The target is an Asp23/Gls24 family envelope stress response protein from Bacillota: MASIRYNPNGQKGRISYNTDIVSGIIALSLQETEGIELVPSRSKGIKVNFEKEGIFADISVIAHYGYSVPELAFAIQQTVKQMVESMTKYRIAKVDVHIQSVIFPEQTPPVVPAAPESAEQAENRKA

The starting design is a 63-residue minibinder: SYIPVEMVFSLDPEEGKRTMKYIKDGVELIFSAEEIEKFKGMTAEELIEELEKRLAEKKRKQN

Here is the predicted structure of the unmutated complex.
Amino acid sequence: MASIRYNPNGQKGRISYNTDIVSGIIALSLQETEGIELVPSRSKGIKVNFEKEGIFADISVIAHYGYSVPELAFAIQQTVKQMVESMTKYRIAKVDVHIQSVIFPEQTPPVVPAAPESAEQAENRKA
Amino acid sequence: SYIPVEMVFSLDPEEGKRTMKYIKDGVELIFSAEEIEKFKGMTAEELIEELEKRLAEKKRKQN
Repeated sequence: MASIRYNPNGQKGRISYNTDIVSGIIALSLQETEGIELVPSRSKGIKVNFEKEGIFADISVIAHYGYSVPELAFAIQQTVKQMVESMTKYRIAKVDVHIQSVIFPEQTPPVVPAAPESAEQAENRKA
Repeated sequence: SYIPVEMVFSLDPEEGKRTMKYIKDGVELIFSAEEIEKFKGMTAEELIEELEKRLAEKKRKQN
């Protein structure tokens, strides 16, 4: 069990902070990407590993059915790389984007108020 | 509602080359950047339909 305590150099605590920072930047990148939704989990579908070559990011998202999945995935990969490398000293070595599901918009009927109001308006108005 | 899928897009850090995998029932299709480029004109719905067709064909060949 890893404990957070005063290490002489604090290196393990620093690694934990850096993971949180990078994951937060990636989450921000995803929020800027149109046509996806974040996975509803605590990690938001983001897994970050620090490797000798750089950061390996595994990102799971939900794609909207009317979008081009390859374009979404490429946009995510480019944005994540740009934001992490511009905001931190780290380099991105690999970005894997997992499309976990494709969401179809439900054919939501027009909002049905419990609306006698709508009936009254139709009665009084013709346009 | 949504359709569960397993698509993985990997960015090759050298020269920015991309690959894509579609995985179902232990069978996978792997596509190069050139093939991915052809898929960019498709919506997600159209792409899933095409991938399912190719997956079914590959499953027949594996049997």

The site has two neighbouring parts. The binder's first two strands run along the target strands between V95 and F104, pairing through backbone hydrogen bonds. The binder's helices meet the target loop from Y65 to S68 and the start of the following helix, which continues through A73, F74, Q77 and K81 beside the binder's second strand. All structures and binding changes described here come from computation, and none has been observed experimentally. Each mutant is compared with the baseline, the best design up to that point.

We begin with I3V, V5R and V8T, which together are predicted to bind far more weakly than the starting design. Binder V3 keeps the old contacts with target V102 and F104, and T8 adds a hydrogen bond to target H98 and packing against D96. In the binder loop between them, V5 lies against target I99, S101 and V102, whereas R5 retains only the backbone bond to Q100. Trading a compact nonpolar group for a long charged one is a plausible cause, though the mutations are not tested separately.

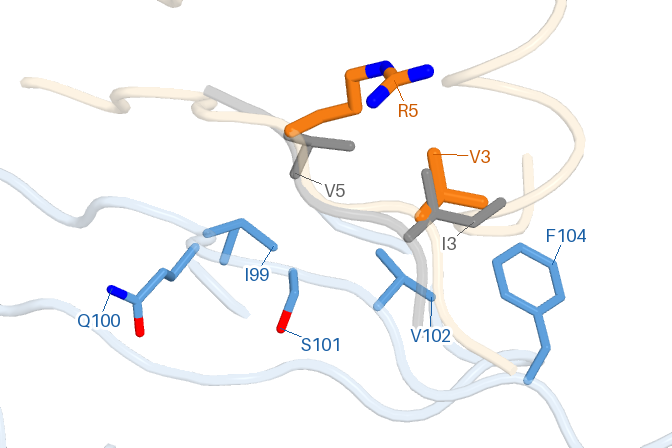
V5R and I3V beside target I99, Q100, S101, V102 and F104, with old side chains gray, new ones orange and target residues blue. The close-ups each come from a single predicted structure, whose polar contacts are dashed; a bond that most other predictions lack is treated as absent in the text.

With I3Y, the modelled complex seems more tightly bound. Isoleucine and tyrosine at this position in the binder's first strand both make a backbone bond to target V102 and pack against F104. The contacts therefore do not explain the gain, although the larger side chain may cover F104 better. I3Y joins the baseline.

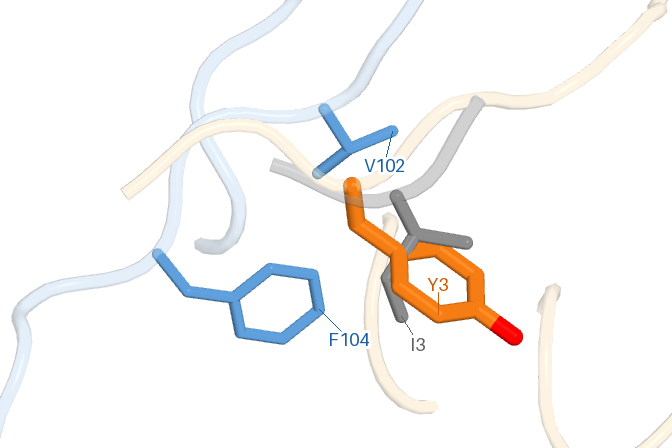
I3Y with target V102 and F104.

Benchmarked against the new baseline, the mutant carrying V5R, R18I and E45T ranks far lower for predicted binding. The model cannot place it reliably, so there are no new contacts to read. In the baseline, binder V5 rests on target I99 and S101, R18 on F74, and E45 on Y65, F104 and P110. V5R has now appeared in two weakened mutants, which makes it a suspect without proving it responsible.

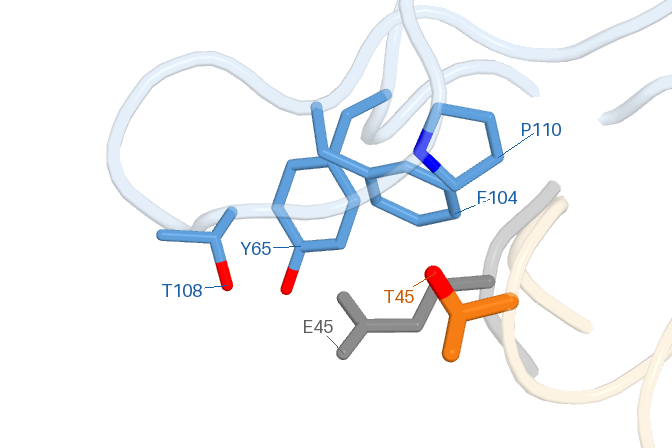
E45T with target Y65, F104, T108 and P110.

As I read the prediction, S1G is a loss for binding. The binder's first residue keeps its backbone hydrogen bond to target F104, so no missing contact accounts for this. Glycine is unusually flexible, and it may let the end of the strand fray. S1 stays.

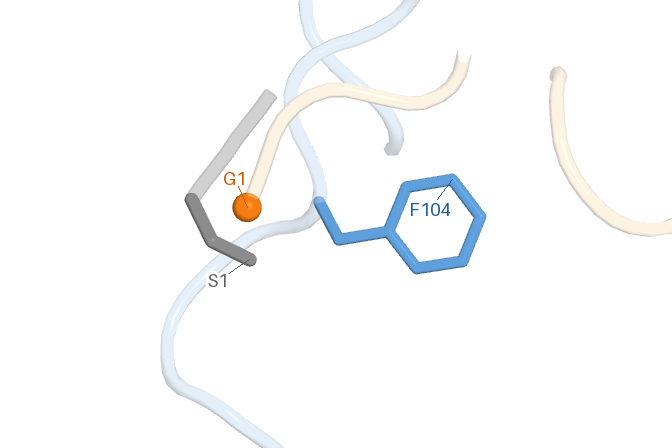
S1G next to target F104.

For Y3F, V5Q and I36M together, the predicted binding outlook is strongly negative. Binder F3 loses the backbone bond to target V102 and the packing on F104, only grazing V102. Q5 makes no lasting contact in place of valine's, and M36, in the first helix, no longer holds target P70. The bond from binder S1 to target F104 also goes. The first strand appears to peel away, but we cannot assign that to one mutation.

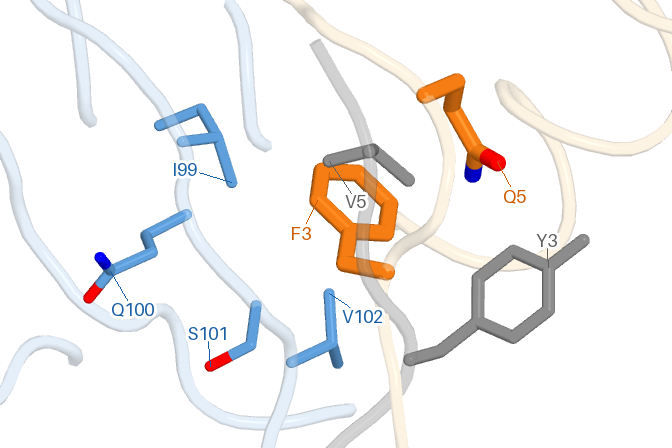
Y3F and V5Q near target I99, Q100, S101 and V102, with the old binder laid onto the new pose.

Judged against the baseline, F39E is expected to weaken binding greatly. Binder F39, in the first helix, only brushes target S68 and P70, and E39 still brushes P70. So small a change at the interface does not explain the result. The phenylalanine may support the binder's own fold, which a charged replacement could disturb. A residue can matter even when it makes little contact with the target.

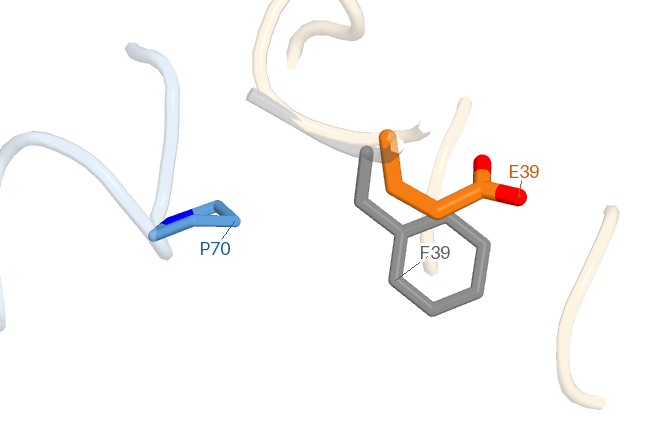
F39E near target P70.

With Y3N, R18E and A44V, the computed complex seems much more loosely bound. Binder N3 still touches target F104 but loses the backbone bond to V102, and E18 merely skims the helix where arginine packed against F74. In the binder's second helix, A44 makes backbone bonds to target Y65 and Y67. V44 packs against Y65, V69 and V102 but makes neither bond. A branched side chain may hold the backbones apart, though the other mutations could contribute.

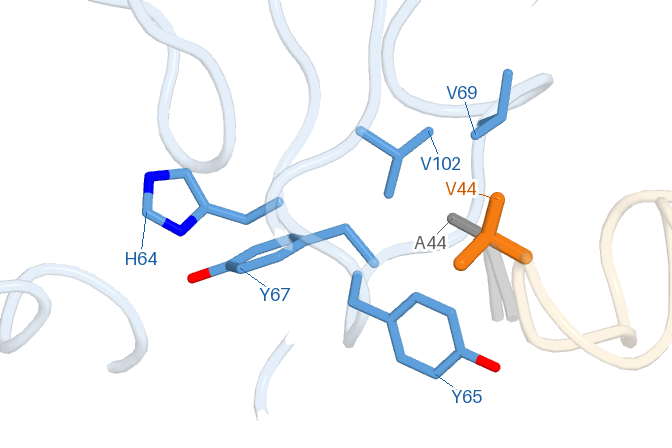
A44V among target H64, Y65, Y67, V69 and V102.

Set beside the baseline, the M7K mutant ranks far lower for predicted binding. Binder M7, in the second strand, both pairs with the backbone of target I99 and packs against it. With lysine, the model finds no dependable arrangement for the complex. The two side chains are similar in length, so the likely problem is the charge, which is costly to bury against a nonpolar surface.

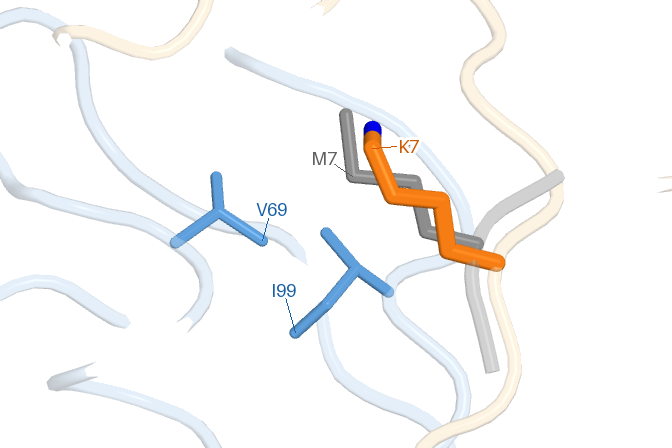
M7K with target V69 and I99.

I read A44R as a large predicted loss for binding. Alanine fits against target Y65 and V102, whereas arginine reaches to I99 and S101, hydrogen-bonding to the latter, and the binder shifts. Binder G41 and M42 find new hydrogen bonds, but those from position 44 to target Y65 and Y67 disappear, as does the one from S1 to F104. Both valine and arginine accompany a loss of pairing with the target loop, suggesting that there is room here only for a small side chain.

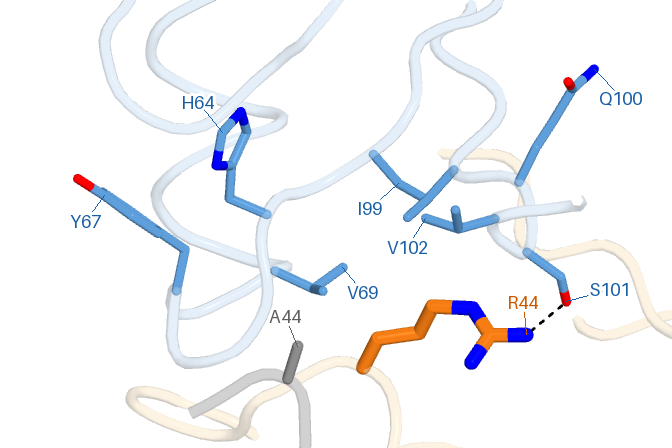
A44R among target H64, Y67, V69, I99, Q100, S101 and V102.

The computed binding outlook for L11F is positive. Like leucine, phenylalanine at this position in the binder's second strand packs against target Q77 and makes a backbone bond to V95. The new contacts come from nearby binder P13, which now lies against target K81 and I92. The larger ring may help settle the adjoining loop onto the target. L11F is carried forward.

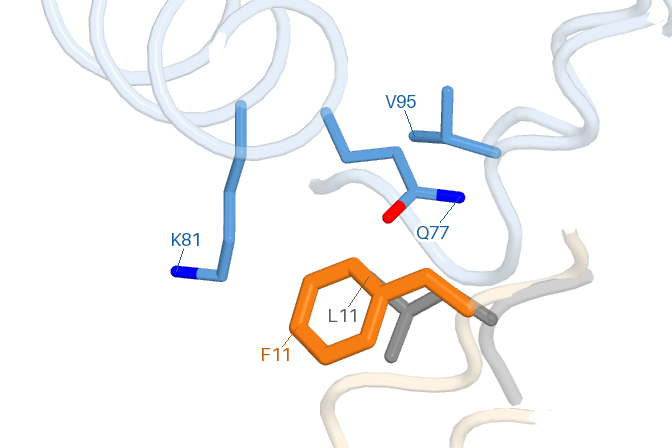
L11F with target Q77, K81 and V95.

Compared with that baseline, I48V is predicted to leave binding about the same. Binder I48, in the second helix, packs against target V102, while the shorter valine touches P110 instead. One nonpolar contact may simply compensate for the other. The baseline keeps I48.

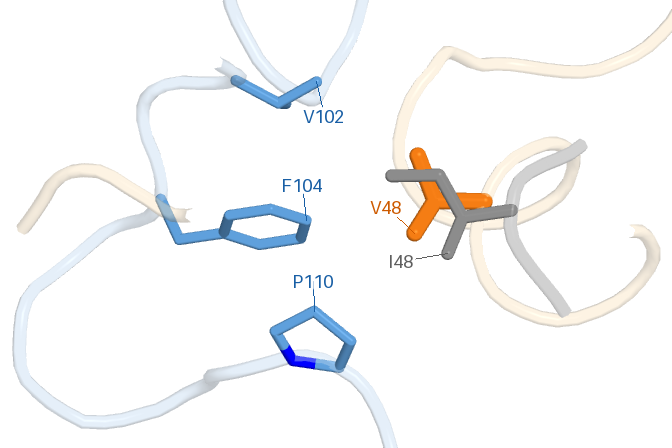
I48V with target V102, F104 and P110.

With F11Y, the modelled complex seems about as tightly bound as before. Tyrosine preserves the packing on target Q77 and the backbone bond to V95, although binder P13 loses its contact with target I92. The added hydroxyl finds no hydrogen-bonding partner on the target, so the shared ring is probably the useful part. F11 stays.

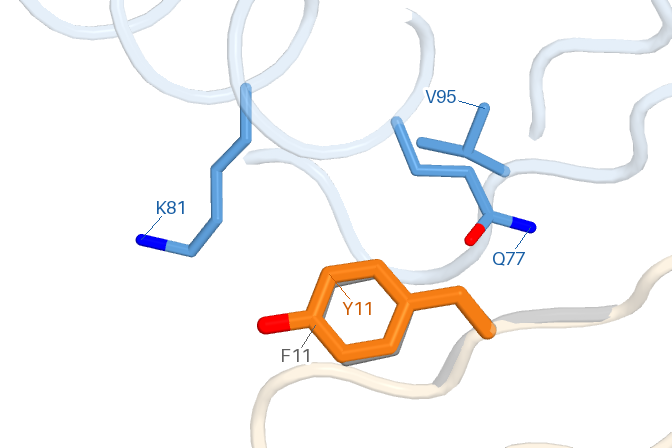
F11Y with target Q77, K81 and V95.

Benchmarked against the baseline, the mutant combining F9L, P13F and E45Q ranks higher for predicted binding. Binder L9 keeps the packing on target V69 and A73 and the hydrogen bonds to Q77 and V97, but gives up P70 and I99. F13 retains proline's contacts with target K81, I92 and A93 and extends to Q77 and V95. It also makes a backbone bond to A93, plausibly because phenylalanine has the amide hydrogen that proline lacks.

Binder Q45 keeps its backbone bond to target Y65 and its contact with F104, and now packs against Y65 and V111 too. Nearby, binder F11 picks up target F74. P13F offers an appealing explanation, but no mutant isolates it. All three mutations enter the baseline.

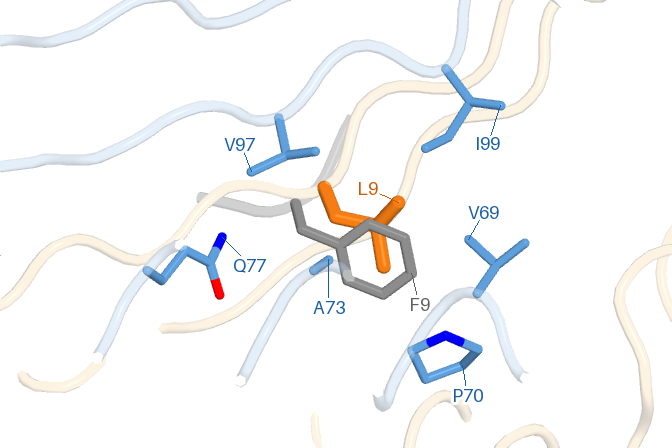
F9L with target V69, P70, A73, Q77, V97 and I99.

To my eye, the prediction makes K40P a loss for binding. Binder K40, in the first helix, makes a backbone hydrogen bond to target S68 and lies against P70 and E71. P40 holds none of these, and a new contact between binder L9 and target P70 does not make up the difference. Proline's ring restricts the backbone and may distort this part of the helix. K40 stays.

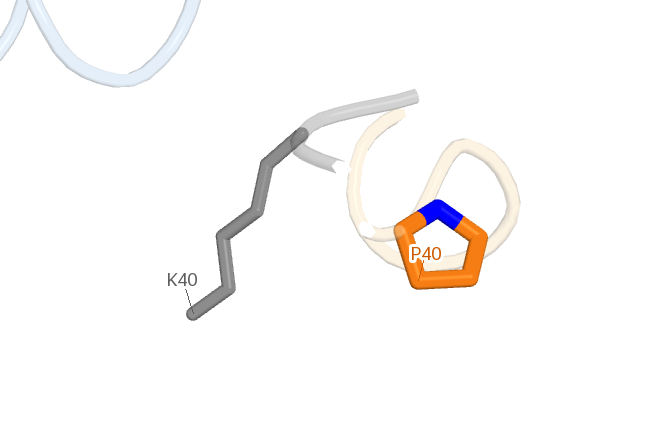
K40P with the old binder laid onto the new pose and no target residue close enough to be drawn.

For S1W, the predicted binding outlook is negative. Tryptophan keeps the backbone bond to target F104 and adds packing against it, so the contacts do not explain the decline. Both glycine and tryptophan fare worse than serine, perhaps because a small polar side chain suits this end of the binder. S1 is retained.

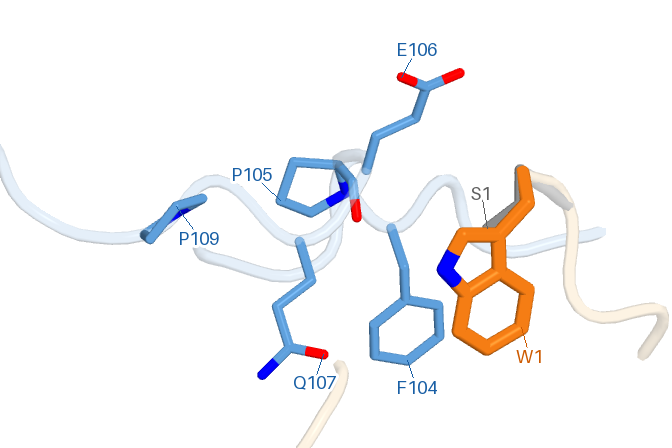
S1W beside target F104, P105, E106, Q107 and P109.

Judged against the baseline, Y3M brings essentially no change in predicted binding. Methionine makes the same backbone bond to target V102 and also packs against F104. An aromatic ring therefore seems unnecessary at binder position 3. Tyrosine and methionine both reach farther than the original isoleucine, which may be what counts. Y3 stays.

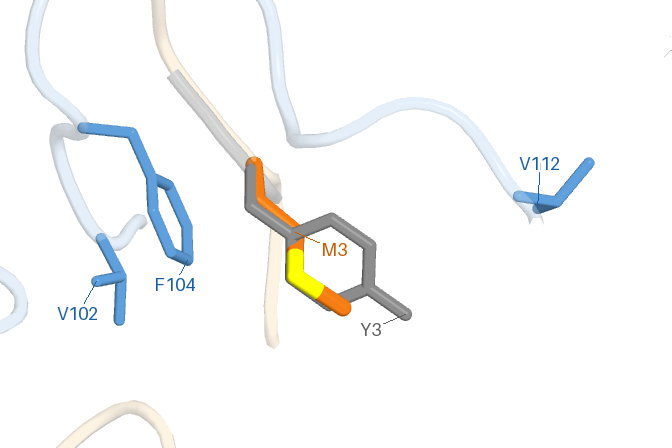
Y3M with target V102, F104 and V112.

The best design overall carries I3Y, F9L, L11F, P13F and E45Q. It has a confidently modelled interface and is predicted to bind far better than the starting design: SYYPVEMVLSFDFEEGKRTMKYIKDGVELIFSAEEIEKFKGMTAQELIEELEKRLAEKKRKQN

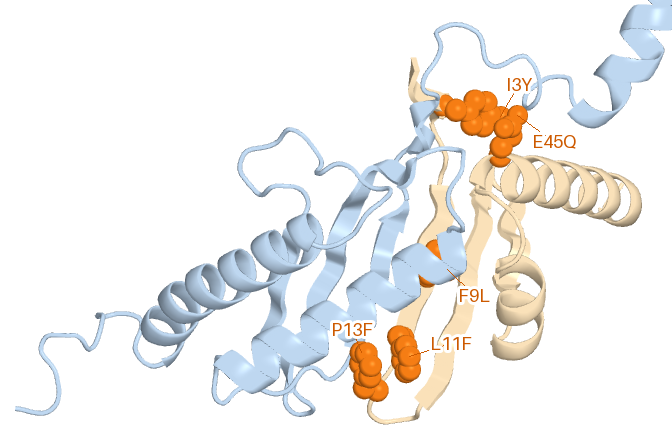
The whole final complex, with the target pale blue, the binder pale orange and the side chains that differ from the start shown as orange spheres.

For this target, the predictions favor a binder that pairs its backbone with the target from A93 to F104 and covers that stretch with mostly nonpolar side chains. On the binder, they favor tyrosine or methionine at position 3 against target F104, methionine at 7 against I99, and an aromatic ring at 11 against Q77. Valine at 5 looks worth keeping, although it was only replaced alongside other mutations. Leucine at 9, phenylalanine at 13 and glutamine at 45 are favored as a set.

At the target loop from Y65 to S68, the predictions favor a small alanine at binder position 44 and lysine at 40, both making backbone hydrogen bonds, with phenylalanine retained at 39. Position 48 accepts isoleucine or valine, and serine is the best residue tried at position 1. The changes to avoid are lysine at 7, glutamate at 39, bulk at 44, proline at 40, glycine or tryptophan at 1, and probably long polar side chains at 5.